Q: The target is an esterase from Thalassospira. I have two sequences, numbered sequentially along each chain.
Target sequence: MAVLRDLVFIHSAGPQGGNSGSTGLISRLEEALGDEFHIIAPLMPDPERPDIDGWLAEIAKTVSQARSGAVLMGHSLGGSSILQYLARNPQIWRDNNRFAAVFSIAAPFWGLEDWEVTDFSLTEDELAILEGCRPMHFCHSKDDKIVGFAHCETYLQHFPQADQITLNDAGHALSDGDITALIQKIRIYA
Starting nanobody, the first reference: QVQLVESGGGLVQTGGSLRLSCAASGRTVSDLNMGWFRQAPGKEREFVSSILRFDGIIFYANSVKGRFTISRDNAKNTVYLQMNSLKAEDTAVYYCAADTKYRLRAESPSEFDYWGQGTQVTVSS

In silico complex, binder last:
Amino acid sequence: MAVLRDLVFIHSAGPQGGNSGSTGLISRLEEALGDEFHIIAPLMPDPERPDIDGWLAEIAKTVSQARSGAVLMGHSLGGSSILQYLARNPQIWRDNNRFAAVFSIAAPFWGLEDWEVTDFSLTEDELAILEGCRPMHFCHSKDDKIVGFAHCETYLQHFPQADQITLNDAGHALSDGDITALIQKIRIYA
Amino acid sequence: QVQLVESGGGLVQTGGSLRLSCAASGRTVSDLNMGWFRQAPGKEREFVSSILRFDGIIFYANSVKGRFTISRDNAKNTVYLQMNSLKAEDTAVYYCAADTKYRLRAESPSEFDYWGQGTQVTVSS
Repeated sequence: MAVLRDLVFIHSAGPQGGNSGSTGLISRLEEALGDEFHIIAPLMPDPERPDIDGWLAEIAKTVSQARSGAVLMGHSLGGSSILQYLARNPQIWRDNNRFAAVFSIAAPFWGLEDWEVTDFSLTEDELAILEGCRPMHFCHSKDDKIVGFAHCETYLQHFPQADQITLNDAGHALSDGDITALIQKIRIYA
Repeated sequence: QVQLVESGGGLVQTGGSLRLSCAASGRTVSDLNMGWFRQAPGKEREFVSSILRFDGIIFYANSVKGRFTISRDNAKNTVYLQMNSLKAEDTAVYYCAADTKYRLRAESPSEFDYWGQGTQVTVSS
């Protein structure tokens, strides 16, 4: 049996367990991909009062313990957080293929329309740094009622090199609905 | 154009309970960040509790954790503050507040655009 590629999954804000947050999506990924990827989903610190420094530190710790060539993935705030991590640490990924792929799922573009600017927002310099990040994927369901689909479109305007994975009925949580397109895209990197 | 009306204040003995209500109009309470603040005479308005738009993530001031519970009832378009184990230091005018931005947290008065008139809570020994 070949050694499984690591998949680092960064949770949404809020409770990390039961039927809340990213738990449903993680369960679906384990069911579909658990024989193809070693899925690592660290408990993020203070998930109901997230702090960018604490979240980036946990991402850095988890990445340091994962094997090179990992898939880096984040859902909602986790999707915004992995982009911040990459933008602030270009030395880790730019010249050595540290990550096989990056997946940002249902991620808010902080500062867009009614979304406040926060420490999780990307500056123009950070957006420019991320132009070199490949392969990059943005996954979003058109029926997401929490983070509107325009957020995904805004990311793609900044990153035309990125692949867009459009879902129709998975909502914000991706705990229900058809996520086959996402699963198939992740599987390319197994 | 969001309007908020608090009710349920009054006089209560130490150790007692009260439930405050905040009836909203102009927008659904689940589509608002909703908060409770309080102000005692001569003090600044202080955060009590909040519940975020849609996700319903809840914050409490440390002084009220375990004693107060925020909740919302979409059918009545109302947010509640259940106050148990009341203490003299809980005496204040309680204000309901609302805001429409998507936020990671909403705990500062400056983060809220809409305010109710306030309802007095007095805790006597």
Every structure and every binding call discussed here is inferred by computation; none has been measured. First mutant: Tyr102 to Val, in CDR3. Is binding lost with that substitution?

A: No, it's predicted to be gained, so Val102 enters the reference. Tyr102 packs on the target's Asp114 and Trp115, while its backbone hydrogen-bonds with the backbones of Asp114 and Glu116. Val102 keeps those backbone bonds and the Trp115 contact, giving up only the packing on Asp114. A small nonpolar side chain probably suits Trp115 well, and little is lost by leaving a charged Asp.

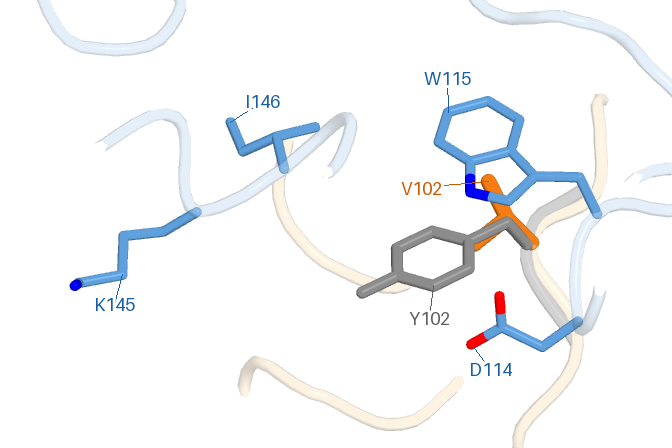
Binder residue 102 changes from Tyr (gray) to Val (orange), near target residues Asp114, Trp115, Lys145 and Ile146 (blue). Only one of the repeated predictions is pictured each time, with dashes for its possible hydrogen bonds; the description keeps to bonds found in a majority of the models.

Q: What happens to binding if we go with two CDR2 substitutions together, Phe54 to Glu and Ile57 to Met?

A: It gets weaker, by prediction, and the reference stays as it was. Phe54 packs on the target's Ile146, whereas Glu54 finds no lasting contact. Met57 still packs on the target's Glu48, as Ile57 did. Elsewhere, the binder's Lys101 gains packing on Glu116, its Glu111 comes near that same like-charged residue, and its Leu104 loses Thr118. Swapping an aromatic ring for a charge beside Ile146 is a plausible cause, but the paired design can't prove it.

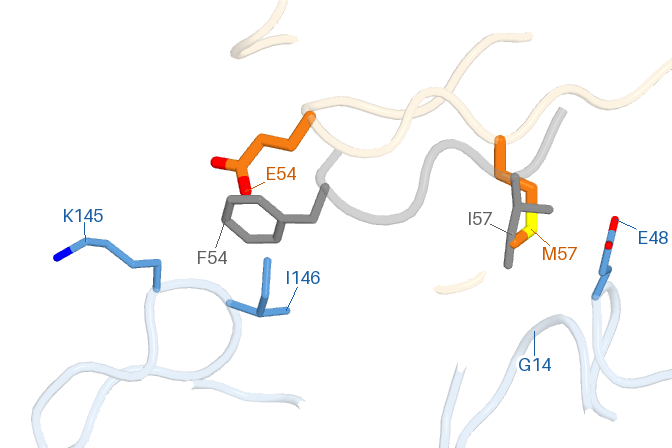
Phe54 to Glu and Ile57 to Met in the binder, with target residues Gly14, Glu48, Lys145 and Ile146.

Q: True or false: the Lys101 to Ile mutant, changed in CDR3, would outperform the reference in binding the target.

A: False; it is predicted to underperform, and Lys101 stays. The contacts alone don't explain this: Lys101 makes only slight contact with the target's Asp114 and Glu116, while Ile101 packs against both. One possible reason is charge, since the substitution removes a positive group beside two acidic residues.

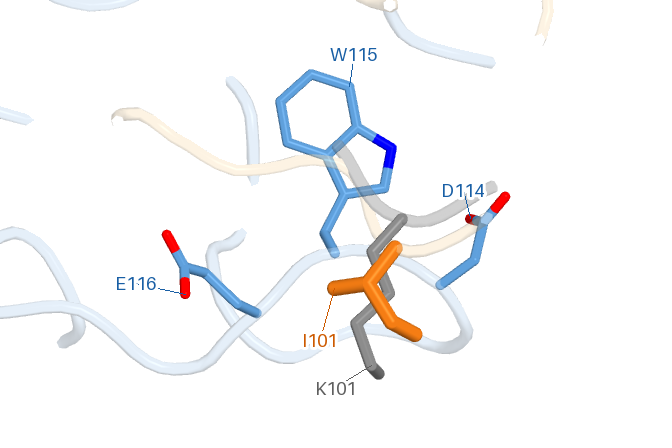
Lys101 to Ile in the binder, with target residues Asp114, Trp115 and Glu116.

Q: What's the likely effect of Asp55 to Glu plus Ile57 to Leu, both in CDR2?

A: Likely a gain in binding, and both substitutions join the reference. Asp55 has no lasting contact, but the longer Glu55 hydrogen-bonds to the target's Ser76 and His172. Residue 57 moves its packing from Glu48 to Ala13. Neighbouring Phe54, itself unchanged, leaves Ile146 and packs on Pro108, Trp110 and Trp115. That broader aromatic and nonpolar contact may help, though the two substitutions can't be credited separately.

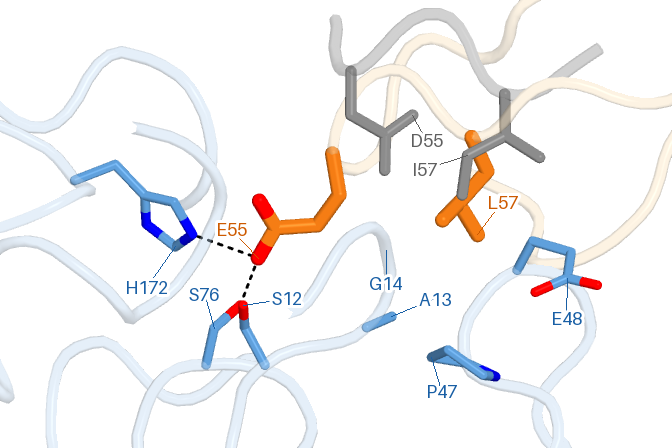
Asp55 to Glu and Ile57 to Leu in the binder, with target residues Ser12, Ala13, Gly14, Pro47, Glu48, Ser76 and His172.

Q: Say whether Arg105 to Met, in CDR3, hurts or helps the nanobody's binding to the target.

A: Neither, according to the predictions; the reference keeps Arg105. The Arg side chain hydrogen-bonds to the backbone of the target's Arg49 and Pro50 and packs on Arg49, despite the like charges. Met105 keeps only the packing, and Lys101 loses its contact with Glu116. Perhaps losing the hydrogen bonds is offset by removing one of two neighbouring positive charges.

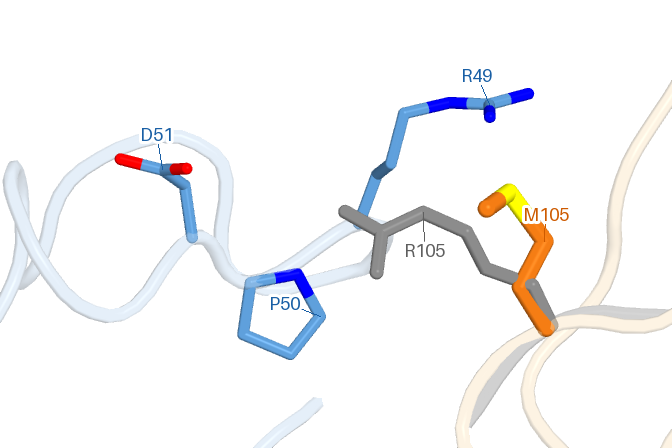
Arg105 to Met in the binder, with target residues Arg49, Pro50 and Asp51.

Q: Is binding better after Glu55 to Asn and Leu57 to Lys, made together in CDR2, or not?

A: Not. It's predicted to be far worse, and the reference is unchanged. In the reference, Glu55 hydrogen-bonds to Ser76 and His172, and Leu57 packs on Ala13. The double mutant has no reliable predicted placement on the target, so its new contacts can't be read. Putting a charged Lys where a nonpolar side chain met Ala13 may contribute, but the shorter Asn55 could matter as well.

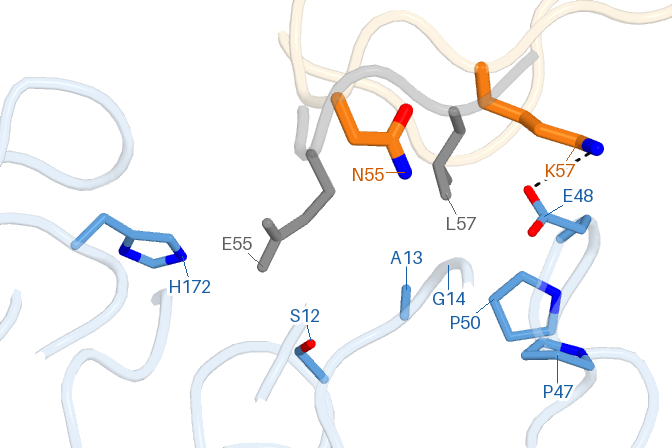
Glu55 to Asn and Leu57 to Lys in the binder, with target residues Ser12, Ala13, Gly14, Pro47, Glu48, Pro50 and His172.

Q: Back to CDR3: is binding lost with Arg105 to Lys?

A: No, it's expected to be preserved, and Arg105 remains in the reference. Lys105 has no lasting target contact, so the hydrogen bonds to the backbone of Arg49 and Pro50 disappear along with the packing on Arg49. With Met also neutral here, the contacts made by residue 105 probably add little overall.

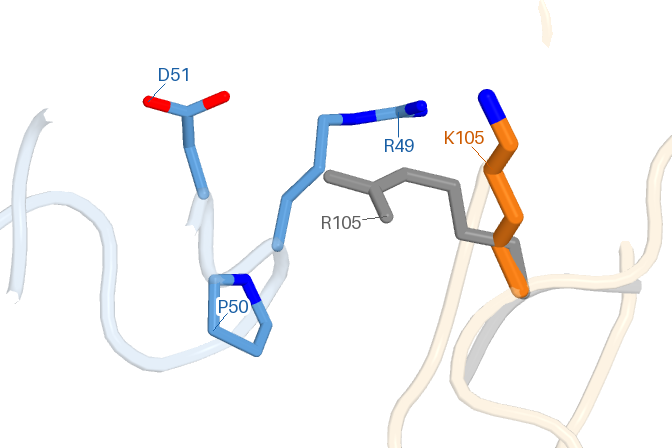
Arg105 to Lys in the binder, with target residues Arg49, Pro50 and Asp51.

Q: What happens to binding if we go with Ile58 to Leu in CDR2 and Arg103 to Asn in CDR3?

A: It gets much weaker, by prediction, so neither is kept. Ile58 has only a glancing contact with the target's Glu48. Arg103 does more, packing on Glu116 and forming a salt bridge with it. The mutant's placement is too uncertain to show what replaces them. Asn carries no charge and can't form that salt bridge, which makes Arg103 the likelier culprit, though the pair leaves this open.

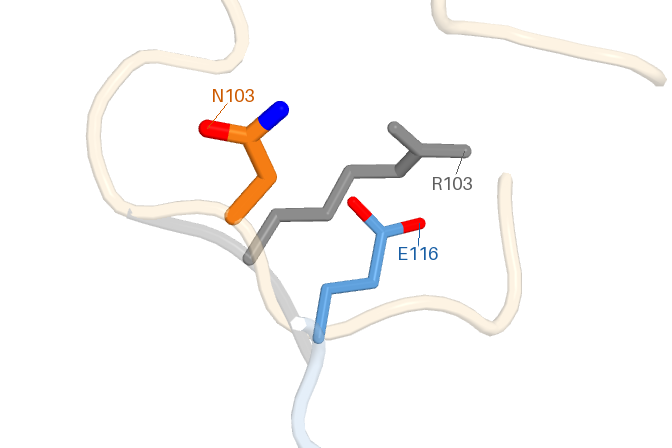
Arg103 to Asn in the binder, with target residue Glu116; the mutant also carries Ile58 to Leu.

Q: True or false: the mutant with Glu55 to Pro and Leu57 to His, both in CDR2, would outperform the reference in binding the target.

A: False; it is predicted to underperform by a wide margin, and the reference stands. Pro55 loses the hydrogen bonds to Ser76 and His172. His57 actually gains contacts, packing on Ala13, Gly14 and Glu48 and hydrogen-bonding to the backbone of Glu48. Meanwhile Phe54 gives up Pro108 and Trp110 for Ile146, and Leu104 picks up Pro50. The new contacts evidently don't compensate; Phe54's displacement may be part of the cost, but neither substitution can be blamed alone.

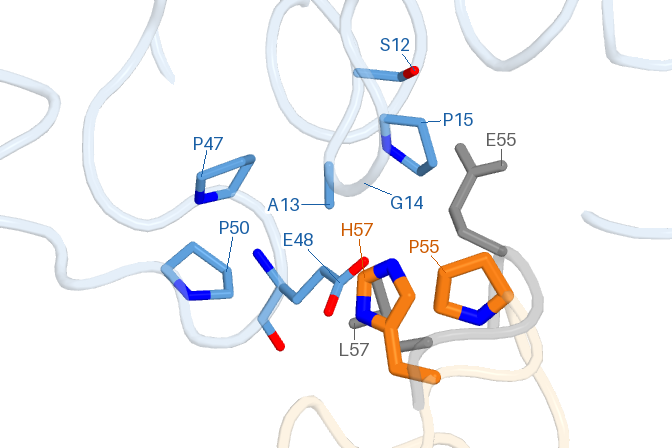
Glu55 to Pro and Leu57 to His in the binder, with target residues Ser12, Ala13, Gly14, Pro15, Pro47, Glu48 and Pro50.

Q: What's the likely effect of Glu55 to Leu on its own?

A: Likely a gain in binding, so Leu55 enters the reference. The hydrogen bonds to Ser76 and His172 go, and Leu55 packs on the target's Ala13 instead. Phe54 keeps Pro108, Trp110 and Trp115 and adds Ile146. The likely reason is that nonpolar packing is worth more here than Glu55's polar contacts.

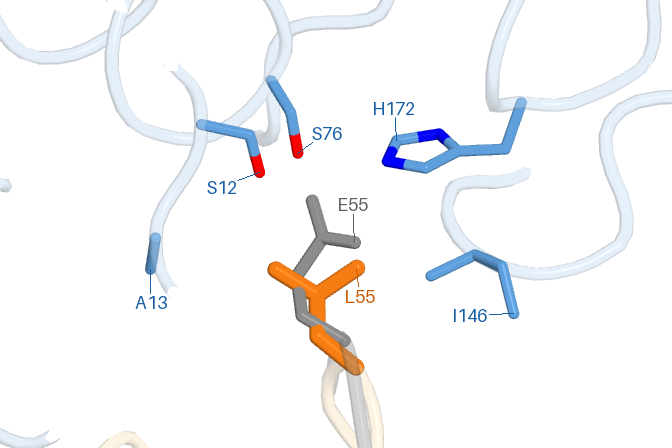
Glu55 to Leu in the binder, with target residues Ser12, Ala13, Ser76, Ile146 and His172.

Q: Say whether Arg53 to Gly, also in CDR2, hurts or helps the nanobody's binding to the target.

A: It hurts, by prediction, and Arg53 stays. Arg53 forms a salt bridge with the target's Asp114. Gly53 has no side chain to reach it and makes no lasting contact. Losing an attraction between opposite charges is the simplest explanation.

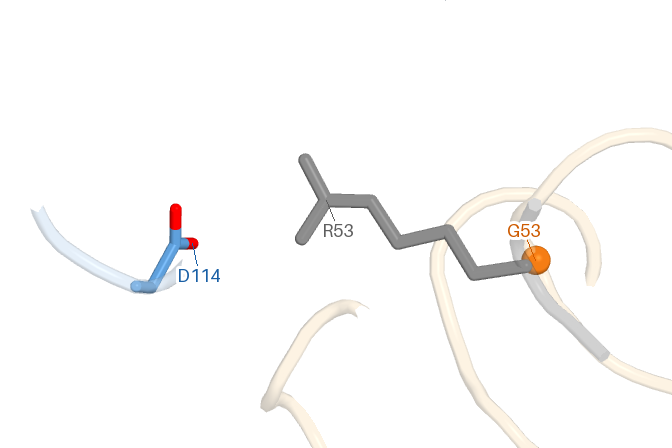
Arg53 to Gly in the binder, with target residue Asp114.

Q: Lys101 to Ile again, now in the updated reference. Is binding better, or not?

A: Not better; it's predicted to be about unchanged, and the reference keeps Lys101. Lys101 now packs on Glu116, and Ile101 packs on both Asp114 and Glu116. The Arg53 salt bridge with Asp114 drops out, yet binding is expected to hold, so that bridge may not be the whole story at Arg53. Extra packing may offset the lost charge, but the contacts don't settle why this substitution cost more earlier.

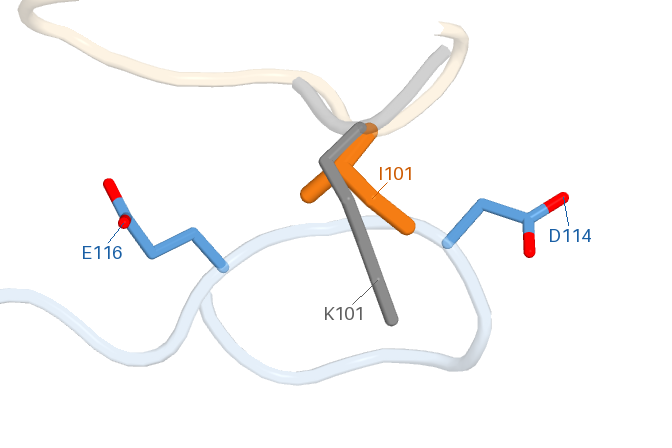
Lys101 to Ile in the updated binder, with target residues Asp114 and Glu116.

Q: Is binding lost with Phe59 to Tyr, in CDR2?

A: Yes, binding is predicted to decline, and Phe59 is retained. Both side chains pack on the target's Arg49, and Tyr59 adds a hydrogen bond to the backbone of Glu48. However, the binder's Arg105 loses its packing on Arg49. The added hydroxyl apparently brings no net benefit; the contacts don't show clearly why.

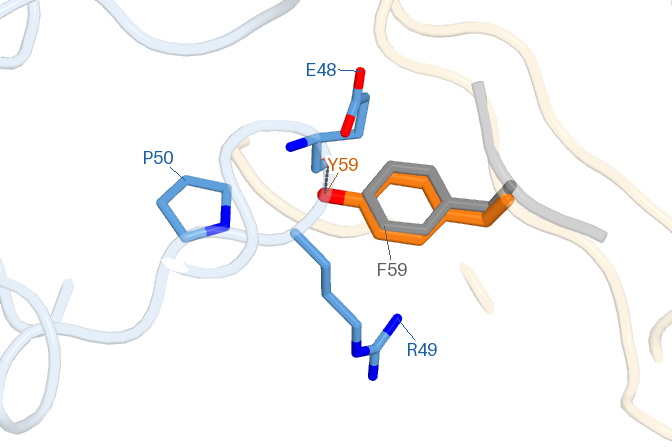
Phe59 to Tyr in the binder, with target residues Glu48, Arg49 and Pro50.

Q: What happens to binding if we go with Leu55 to Val?

A: It gets much weaker, by prediction, and Leu55 stays. Leu55 packs on Ala13, while Val55 manages only a faint contact with Ile146. Phe54 also loses Pro108, Trp110 and Trp115. Val is nonpolar too, so size is the likely issue: its shorter side chain may not fill the space that Leu does.

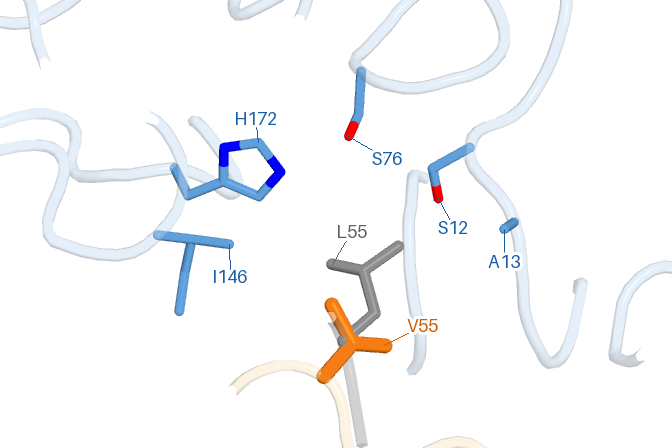
Leu55 to Val in the binder, with target residues Ser12, Ala13, Ser76, Ile146 and His172.

Q: True or false: the mutant with Leu55 to Asp in CDR2 and Val102 to Lys in CDR3 would outperform the reference in binding the target.

A: False; it is predicted to fall far short, and the reference holds. Leu55 packs on Ala13 and Val102 on Trp115, and the mutant has no dependable placement to show what follows. Both substitutions put a charge where a nonpolar side chain made contact, a likely problem, but their shares can't be separated.

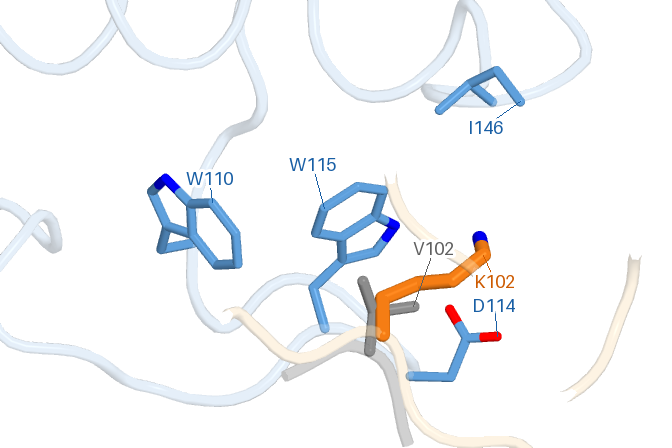
Val102 to Lys in the binder, with target residues Trp110, Asp114, Trp115 and Ile146; the mutant also carries Leu55 to Asp.

Q: So which design finishes best?

A: The reference carrying Asp55 to Leu, Ile57 to Leu and Tyr102 to Val relative to the start. It is predicted to bind far better than the starting nanobody, with a confidently modelled interface.
Final sequence: QVQLVESGGGLVQTGGSLRLSCAASGRTVSDLNMGWFRQAPGKEREFVSSILRFLGLIFYANSVKGRFTISRDNAKNTVYLQMNSLKAEDTAVYYCAADTKVRLRAESPSEFDYWGQGTQVTVSS

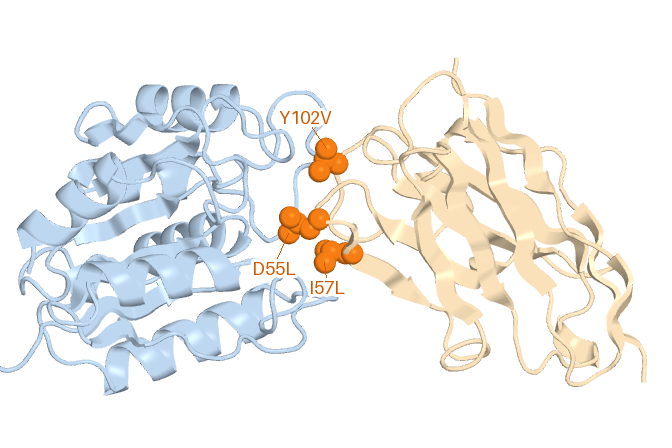
The whole final complex, with the target in pale blue, the binder in pale orange, and the side chains that differ from the start as orange spheres.

Q: What does this target want from a binder?

A: The predictions favor a nonpolar CDR2 centre. Position 55 wants Leu: Glu is weaker and Val much weaker, while Asn, Pro and Asp appear only in poor double mutants. Phe54 should stay aromatic, reaching Pro108, Trp110, Trp115 and Ile146, though its one replacement, Glu, was tested alongside another change. Leu at 57 suits Ala13; Lys and His there both came in failing pairs. Phe59 is favored over Tyr against Arg49.

In CDR3, a small nonpolar Val102 is favored beside Trp115, and Lys there is doubtful. Positive charge suits the acidic patch: keep Arg103 for Glu116, with some doubt because its test was paired, and Arg53 for Asp114. Lys101 is the safer choice, though Ile costs nothing in the later reference. Position 105 is forgiving, with Arg, Lys and Met about equal. Leu104, packed among Leu77, Trp110, Thr118 and Phe120, and Glu107, in a salt bridge with Arg49, were never varied, so keeping them is sensible but untested.

Avoid putting charge into the nonpolar contacts, shortening Leu55, or assuming that an extra hydrogen bond means better binding.